Editing an antibody against rubrerythrin

A lysine near the end of a helix was the most distinctive residue of this site on the target, rubrerythrin from an Oscillospiraceae bacterium. Loops from both chains of the starting antibody Fv converged on it. All structures and outcomes here were predicted rather than measured, and real binding may differ.

Target sequence: MTDNEMKAFIGFQQGELDAVEMYKKLAQLTKSDKLREAFLDAAKDEGRHAAILYKFTGTQLTPDSKLANIIEKAYKVAPKRILLQGVALGEQFGGNGYRPYIADYPELESIMFDEYKHRDIMRKLSKEK

Starting design: VH: EVQLVESGGGLVQPGGSLRLSCAASGFTFRSYDRHWVRQAPGKGLEWVASIYRVVGFESYADSVKGRFTISADTSKNTAYLQMNSLRAEDTAVYYCARLRTNYPTYSRSGVSFAYWGQGTLVTVSS VL: DIQMTQSPSSLSASVGDRVTITCRASQSTSLFFAWYQQKPGKAPKLLIYSASNLASGVPSRFSGSRSGTDFTLTISSLQPEDFATYYCQQTLIGDTFGQGTKVEIK

Folding the sequences together gives this model.
């Protein structure tokens, strides 16, 4: 693993930790049992991803609450459709970030596909009442 | 120098409960990960549960899902295994383990259980 | 779950023998693979991490190799202190062990 790859994987690890906090916050805020279940399932996946990346980097990180705080503020003022489409866009960019590393690190492919799975789930939920 | 010490083993009846502790010491230690591995008398090693405290992720072997809960108290550098609905096949020495994570830059490293406690015996018997 | 199939379950050998123990993973673990030595009444000891890297203080007579999902632990010249049980483990996720190989004195 090169220094540049290590820096990238530490960034992925931080992103996964921050996504766990974001989805936990969303689960706490929603009154919909369906949305809460989806958010908690996504949080669990992001936690598994963070654990895998921790095994690559050996680096202790702590969650950054900035994303969760932004999501909490947006929850109070944005329509659900817009909020969830924004989350879906974040998942798409997250997945795209893994793509250059799949050839050398095939273990990351399932993580990339989980990001796209979360994107698709959030898009679907954004279109439901 | 990292040291792991398990405690809380003993004799318990089937259907009973027991809580194991794994205390860590030796340096400015943070509870990032803890793992429980058990070994029934005369048998092999069986991974039981893992917690990655900072990432909020726990995982369990199928044989213990729904009955065992792993947790950690970072202020005490201690992990716990809450064992409920115990069965005779849960009889084992329970080891606590931790990953070694300080690998050199420029090497692709898989982390492994480099630190182990000495184990605590749990006997589930009528 | 990734299943680890270890063989043989036991073997008898003499001091000086070359010993080979194999392990097959049910799916790719890449370099997330380790070997452990365990002596009676003791906790396991890490021998090999990342499929082929010797842990600190492990003698050079131990070596590990990988070919796809097949992993091999080799002891080039068995010593009296090497009579023990050996376990493989995948460490990607779910951290499952092989069944173990008991190496006994002939």
């Amino acid at each position: 693993m090169t220094d540049n790859e290590m820096k990238a994987f530490i960034g992925f690890q931080q992103g996964e930790l921050d996504a766990v906090e974001m989805y936990k916050k969303l689960a706490q805020l929603t009154k919909s049992d369906k949305l809460r279940e989806a958010f908690l399932d996504a949080a669990k996946d992001e936690g598994r991803h963070a654990a895998i990346l921790y095994k690559f980097t050996g680096t202790q990180l702590t969650p950054d609450s900035k994303l969760a705080n932004i999501i909490e503020k947006a929850y109070k003022v944005a329509p659900k459709r817009i909020l969830l489409q924004g989350v879906a866009l974040g998942e798409q960019f997250g997945g795209n970030g893994y793509r250059p590393y799949i050839a050398d690190y095939p273990e990351l492919e399932s993580i990339m596909f989980d990001e796209y799975k979360h994107r698709d789930i959030m898009r679907k939920l954004s279109k439901e009442k | 120098e990292v040291q792991l010490v398990e405690s809380g083993g003993g004799l318990v009846q089937p259907g009973g409960s027991l809580r194991l502790s794994c205390a860590a010491s030796g340096f400015t230690f943070r509870s990032y990960d803890r793992h429980w591995v058990r070994q029934a008398p005369g048998k092999g090693l069986e991974w039981v549960a893992s917690i990655y405290r900072v990432v909020g992720f726990e995982s369990y072997a199928d044989s213990v899902k729904g009955r065992f809960t792993i947790s950690a108290d970072t202020s005490k550098n201690t992990a716990y295994l809450q064992m409920n609905s115990l069965r005779a096949e849960d009889t084992a020495v329970y080891y606590c383990a931790r990953l070694r994570t300080n690998y050199p830059t420029y090497s692709r490293s898989g982390v492994s259980f480099a630190y182990w406690g000495q184990g605590t015996l749990v006997t589930v018997s009528s | 779950d990734i299943q680890m199939t270890q063989s043989p379950s036991s073997l008898s050998a003499s001091v000086g023998d070359r010993v080979t123990i194999t392990c097959r993973a049910s799916q790719s673990t890449s370099l997330f693979f380790a070997w452990y030595q365990q002596k009676p009444g003791k906790a396991p000891k890490l021998l090999i991490y990342s499929a082929s890297n010797l842990a600190s203080g492990v003698p050079s007579r131990f070596s590990g190799s990988r070919s796809g999902t097949d992993f091999t632990l080799t002891i080039s010249s068995l010593q009296p202190e090497d009579f023990a049980t050996y376990y493989c483990q995948q460490t990607l996720i779910g951290d499952t062990f092989g069944q173990g190989t008991k190496v006994e004195i002939k």

Numbering runs sequentially along each chain, without an antibody scheme. Binder residues are marked heavy or light, and the others belong to the target. Each round edited the template, meaning the best design so far.

Round 1 made heavy L99I in CDR-H3, where leucine rested against target Lys55. Given this edit, the variant was expected to fall far short of the template in binding. No reliable pose emerged. Isoleucine branches closer to the backbone, so shape probably mattered beyond hydrophobicity.

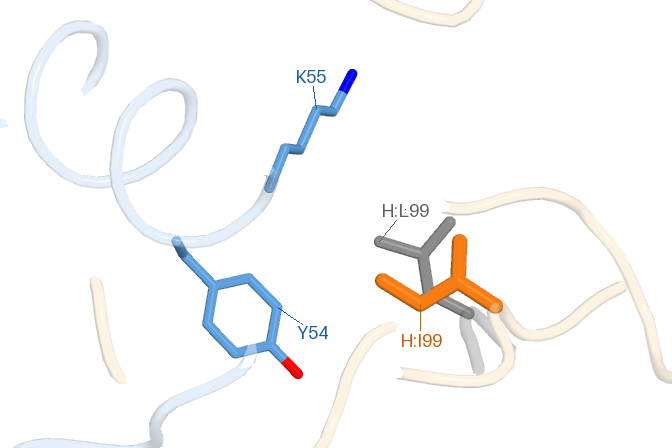
Heavy L99I near Tyr54 and Lys55, with the old side chain gray, the new one orange and target residues blue. Throughout, dashed lines are the polar contacts of just the one model drawn; a bond that most other predictions lack is treated as absent in the text.

Round 2 tried heavy R108Y. This CDR-H3 arginine formed a salt bridge with Glu107, touched Tyr105 and hydrogen-bonded to the Asp104 backbone. Once tyrosine was introduced, the predicted interaction weakened. The binder could not be placed confidently, perhaps because it had lost a positive charge facing an acidic patch.

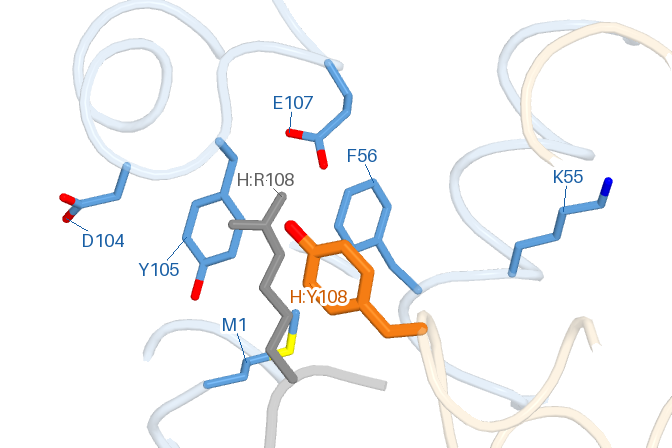
Heavy R108Y laid onto the earlier pose, near target Asp104, Tyr105 and Glu107.

Round 3 made heavy F57S in CDR-H2, whose phenylalanine lay over Gly47 and Arg48. For this variant, predicted affinity fell sharply, and the pose was uncertain. Glycine leaves an exposed patch on a helix, which a ring could presumably cover and serine could not.

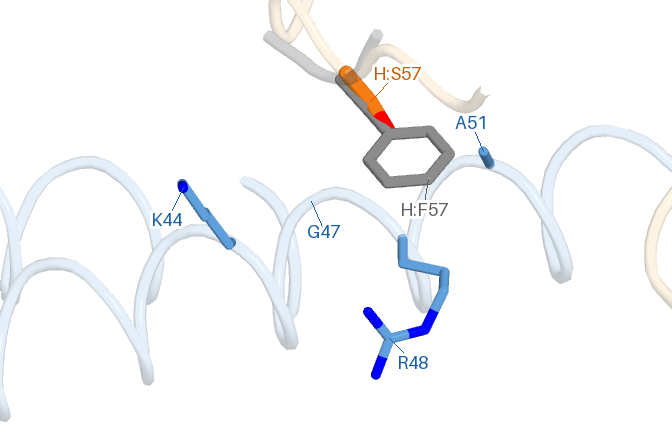
Heavy F57S beside target Gly47, Arg48 and Ala51.

Round 4 tested light S30K in CDR-L1, where serine touched and hydrogen-bonded to Glu107. The variant was expected to bind far less well than the template. It had no dependable pose. Although lysine complements glutamate in charge, it may have been too long for a spot suited to a small hydroxyl.

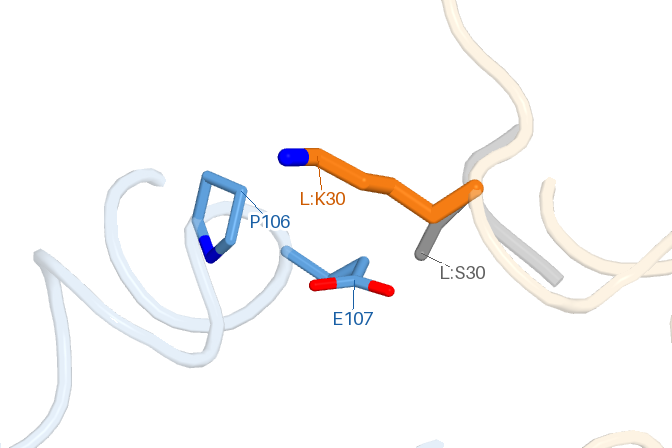
Light S30K laid onto the earlier pose, near target Pro106 and Glu107.

Round 5 combined heavy Y32F, at a CDR-H1 tyrosine touching Gln60, with heavy L99I, at the leucine against Lys55. With both introduced, the modelled interaction weakened, and its contacts could not be established. The drop was smaller than with heavy L99I alone, hinting that removing the tyrosine hydroxyl offset some of the cost.

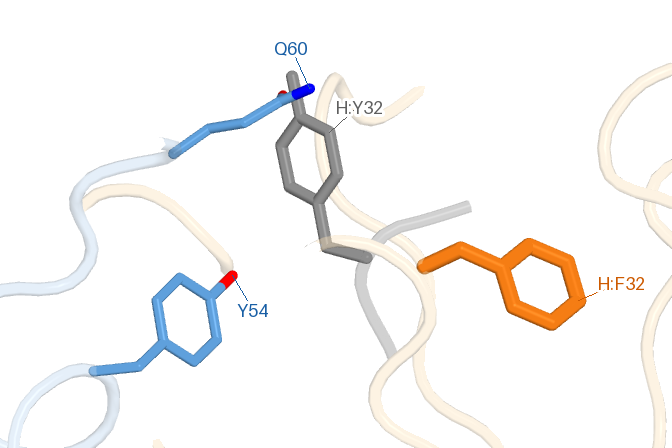
Heavy Y32F beside target Tyr54 and Gln60.

Round 6 made heavy R108H, again replacing the arginine that reached Asp104, Tyr105 and Glu107. Predicted affinity fell relative to the template, with no trustworthy pose. Histidine is shorter and mostly neutral, so, like tyrosine, it probably could not replace the salt bridge.

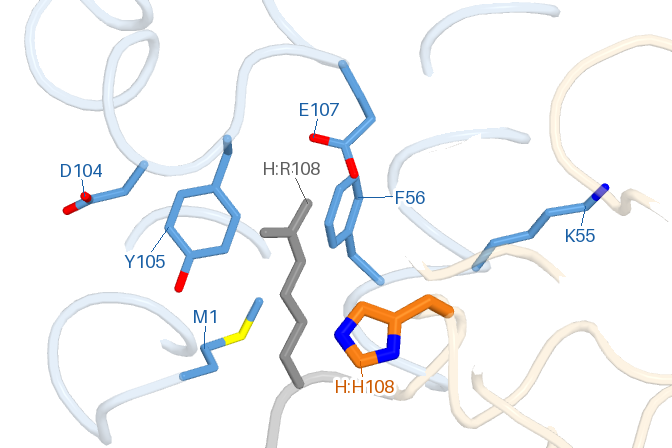
Heavy R108H laid onto the earlier pose, near target Asp104, Tyr105 and Glu107.

Round 7 tried heavy Y32T, removing the ring that leaned on Gln60. Given this edit, the variant was expected to surpass the template in binding, and it became the new template. Threonine only grazed Gln60, so direct contacts did not explain the gain. A smaller residue may have let neighboring loops settle better.

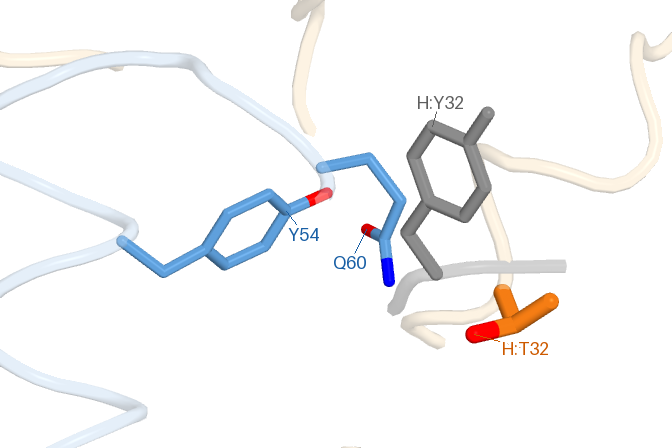
Heavy Y32T beside target Tyr54 and Gln60.

Round 8 made light S30D at the serine hydrogen-bonded to Glu107. Once aspartate was introduced, the predicted interaction weakened greatly, leaving the placement unresolved. Repulsion from Glu107 was plausible, but lysine had also fared badly, suggesting a preference for a small, neutral hydrogen-bond donor.

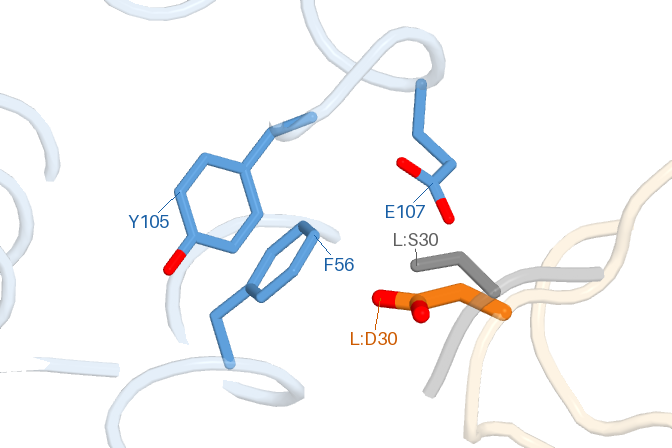
Light S30D beside target Phe56, Tyr105 and Glu107.

Round 9 tested heavy L99Y, where leucine now touched both Tyr54 and Lys55. For this variant, computed affinity fell. Tyrosine stayed against Lys55 and added a hydrogen bond to it, but lost the Tyr54 contact. As with isoleucine, the likely problem was a poorer fit than leucine's.

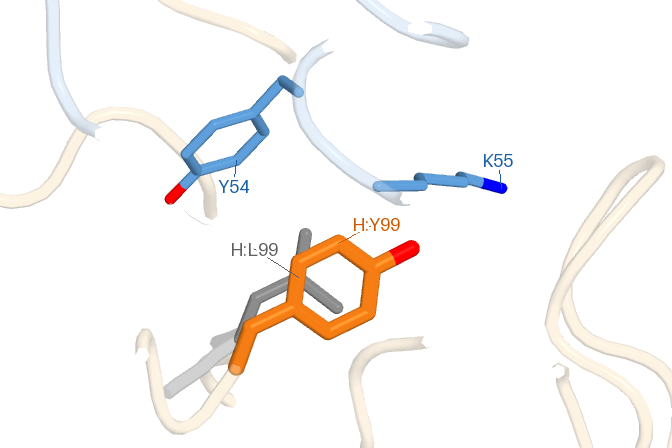
Heavy L99Y beside target Tyr54 and Lys55.

Round 10 made heavy V55D in CDR-H2, where valine sat against Leu17 and Gly47. The variant was expected to fall well short of the template in binding. Aspartate kept both neighbors, while heavy Leu99 lost contact with Lys55. Holding a charge against a nonpolar patch probably cost hydration without supplying a partner.

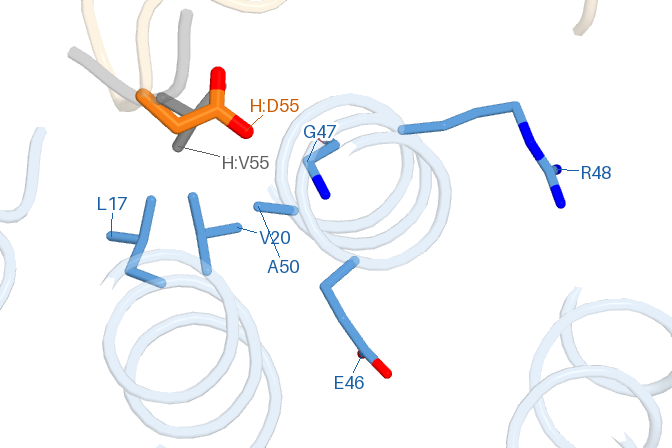
Heavy V55D among target Leu17, Val20, Glu46 and Gly47.

Round 11 tried heavy F57Q at the ring covering Gly47 and Arg48. With glutamine in place, the modelled interaction weakened severely, and no convincing pose remained. Since short and long polar replacements had both lost ground, the flat hydrophobic face seemed to be what counted.

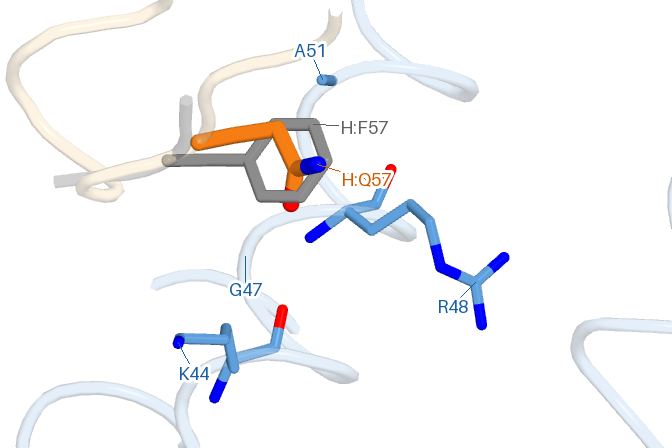
Heavy F57Q beside target Gly47, Arg48 and Ala51.

Round 12 made heavy S31Y at a CDR-H1 serine that only brushed Gln60. Predicted affinity fell relative to the template. Tyrosine made just glancing contact with Tyr54 and Gln60, which left the decline without a clear explanation.

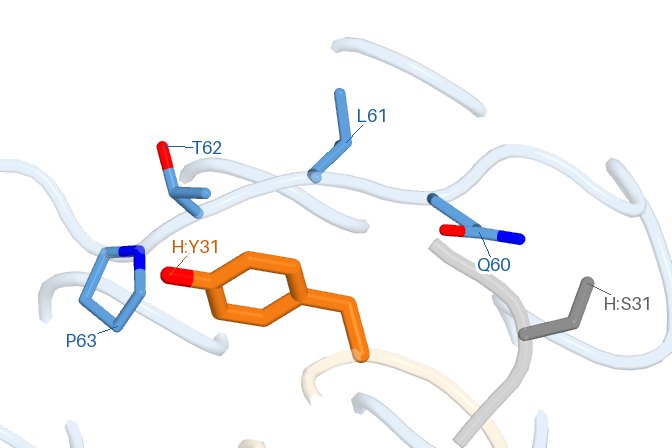
Heavy S31Y near target Gln60, Leu61 and Pro63, with the old binder laid onto the new pose.

Round 13 tested heavy V55A at the valine against Leu17 and Gly47. Given this edit, the variant was expected to far surpass the template in binding, and it was carried forward. Alanine retained Gly47, while neighboring heavy Val54 took over Leu17. A smaller side chain that, unlike aspartate, stayed nonpolar probably let the loop fit more snugly.

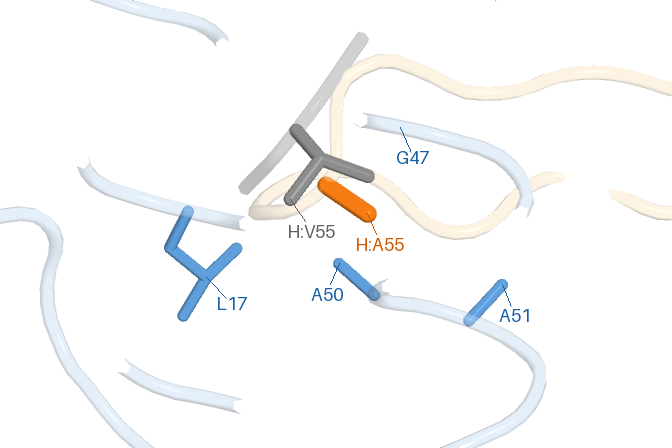
Heavy V55A among target Leu17, Gly47, Ala50 and Ala51.

Round 14 paired heavy S31T, at the serine brushing Gln60, with light F32L, at a CDR-L1 ring against Lys55 and Phe56. Once both were introduced, the predicted interaction strengthened, and both joined the template. The new residues kept their predecessors' contacts, but those of CDR-H3 shifted. Heavy Thr101 traded Tyr54 and Gly58 for Gln60, heavy Asn102 met Gly58 and hydrogen-bonded to the Thr57 backbone, and heavy Gly110 lost a backbone hydrogen bond with Lys55. This rearrangement may have supplied the gain, though neither edit could be credited alone.

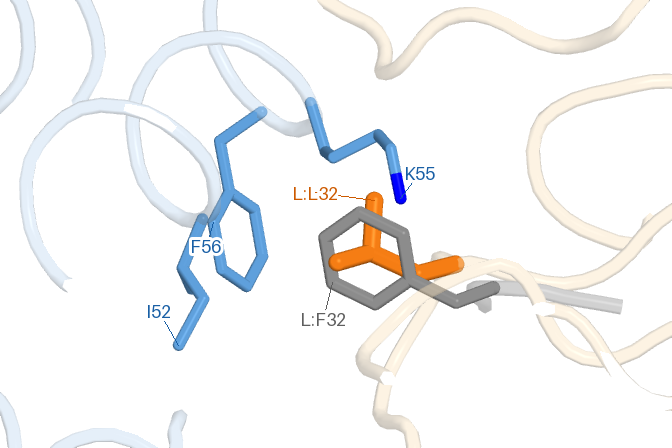
Light F32L beside target Ile52, Lys55 and Phe56.

Round 15 combined heavy Y52A and light S30V. The CDR-H2 tyrosine lay across Ala51, Tyr54 and Lys55 and hydrogen-bonded to that lysine, while the serine bonded to Glu107. For this variant, predicted affinity fell steeply, with no reliable pose. Both edits removed hydrogen-bonding hydroxyls and one also removed a ring, so either could have been responsible.

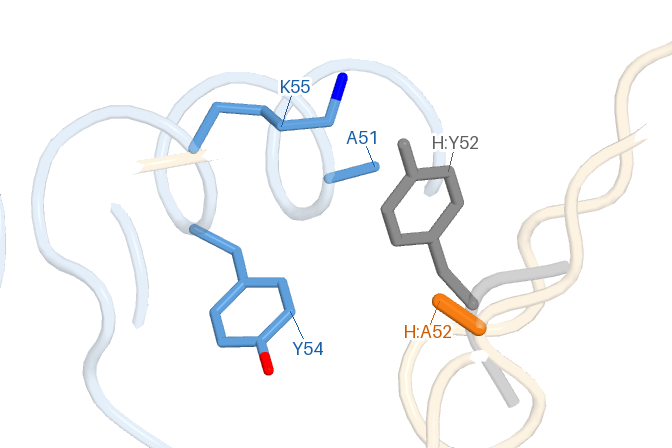
Heavy Y52A laid onto the earlier pose, near target Ala51, Tyr54 and Lys55.

Round 16 made heavy Y103S at a CDR-H3 tyrosine with no consistent target contact. The variant was expected to roughly equal the template in binding, and the edit was not kept. Serine found no regular partner either, suggesting that this position lay outside the interface.

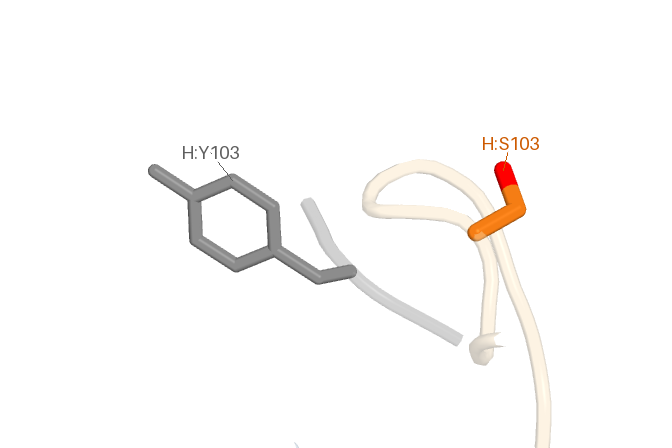
Heavy Y103S, with the old binder laid onto the new pose and no target residue close enough to draw.

Round 17 tried heavy Y52R at the tyrosine spanning Ala51, Tyr54 and Lys55. Once arginine was introduced, the modelled interaction weakened greatly, and the placement became uncertain. Arginine probably lost the ring's packing while bringing a like charge close to Lys55.

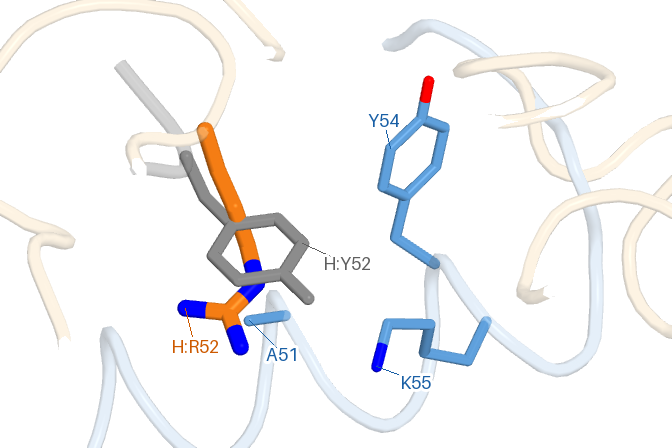
Heavy Y52R laid onto the earlier pose, near target Ala51, Tyr54 and Lys55.

The best design carried heavy S31T, Y32T and V55A with light F32L. It was predicted to bind far better than the starting design, through a confidently modelled interface.

Final design: VH: EVQLVESGGGLVQPGGSLRLSCAASGFTFRTTDRHWVRQAPGKGLEWVASIYRVAGFESYADSVKGRFTISADTSKNTAYLQMNSLRAEDTAVYYCARLRTNYPTYSRSGVSFAYWGQGTLVTVSS VL: DIQMTQSPSSLSASVGDRVTITCRASQSTSLLFAWYQQKPGKAPKLLIYSASNLASGVPSRFSGSRSGTDFTLTISSLQPEDFATYYCQQTLIGDTFGQGTKVEIK

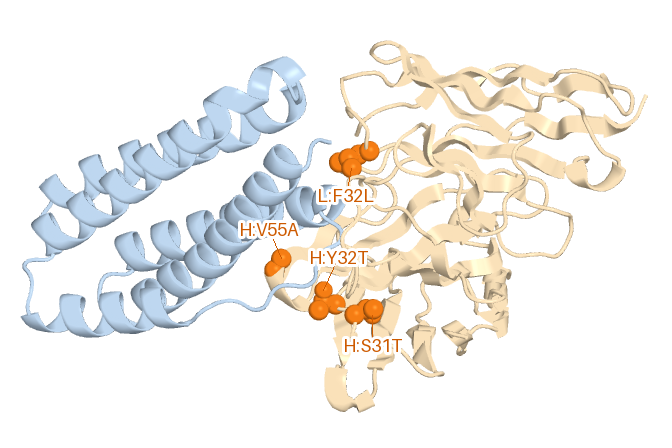
The final complex, with the target pale blue, the binder pale orange and side chains that differ from the start as orange spheres.

The predictions favored a binder that surrounded target Lys55, with heavy Tyr52, heavy Leu99, heavy Val111 and light Leu32 against it, a backbone hydrogen bond from light Thr91 and a salt bridge from light Asp95. Among the residues tried, they preferred tyrosine at heavy 52, leucine at heavy 99 and phenylalanine at heavy 57 over Gly47 and Arg48. Toward the target's acidic residues, they favored a small hydroxyl at light 30 and arginine at heavy 108, although that arginine's partner had changed from Glu107 to Asp3 by the end.

They also favored less bulk in selected places, namely alanine at heavy 55 and threonine at heavy 32, while heavy Thr31 and light Leu32 were supported only as a pair. The changes to avoid, by these predictions, were either charge at light 30, an acid at heavy 55, a large ring at heavy 31, reshaping heavy Leu99, neutralizing heavy Arg108 and removing the rings at heavy 52 and 57.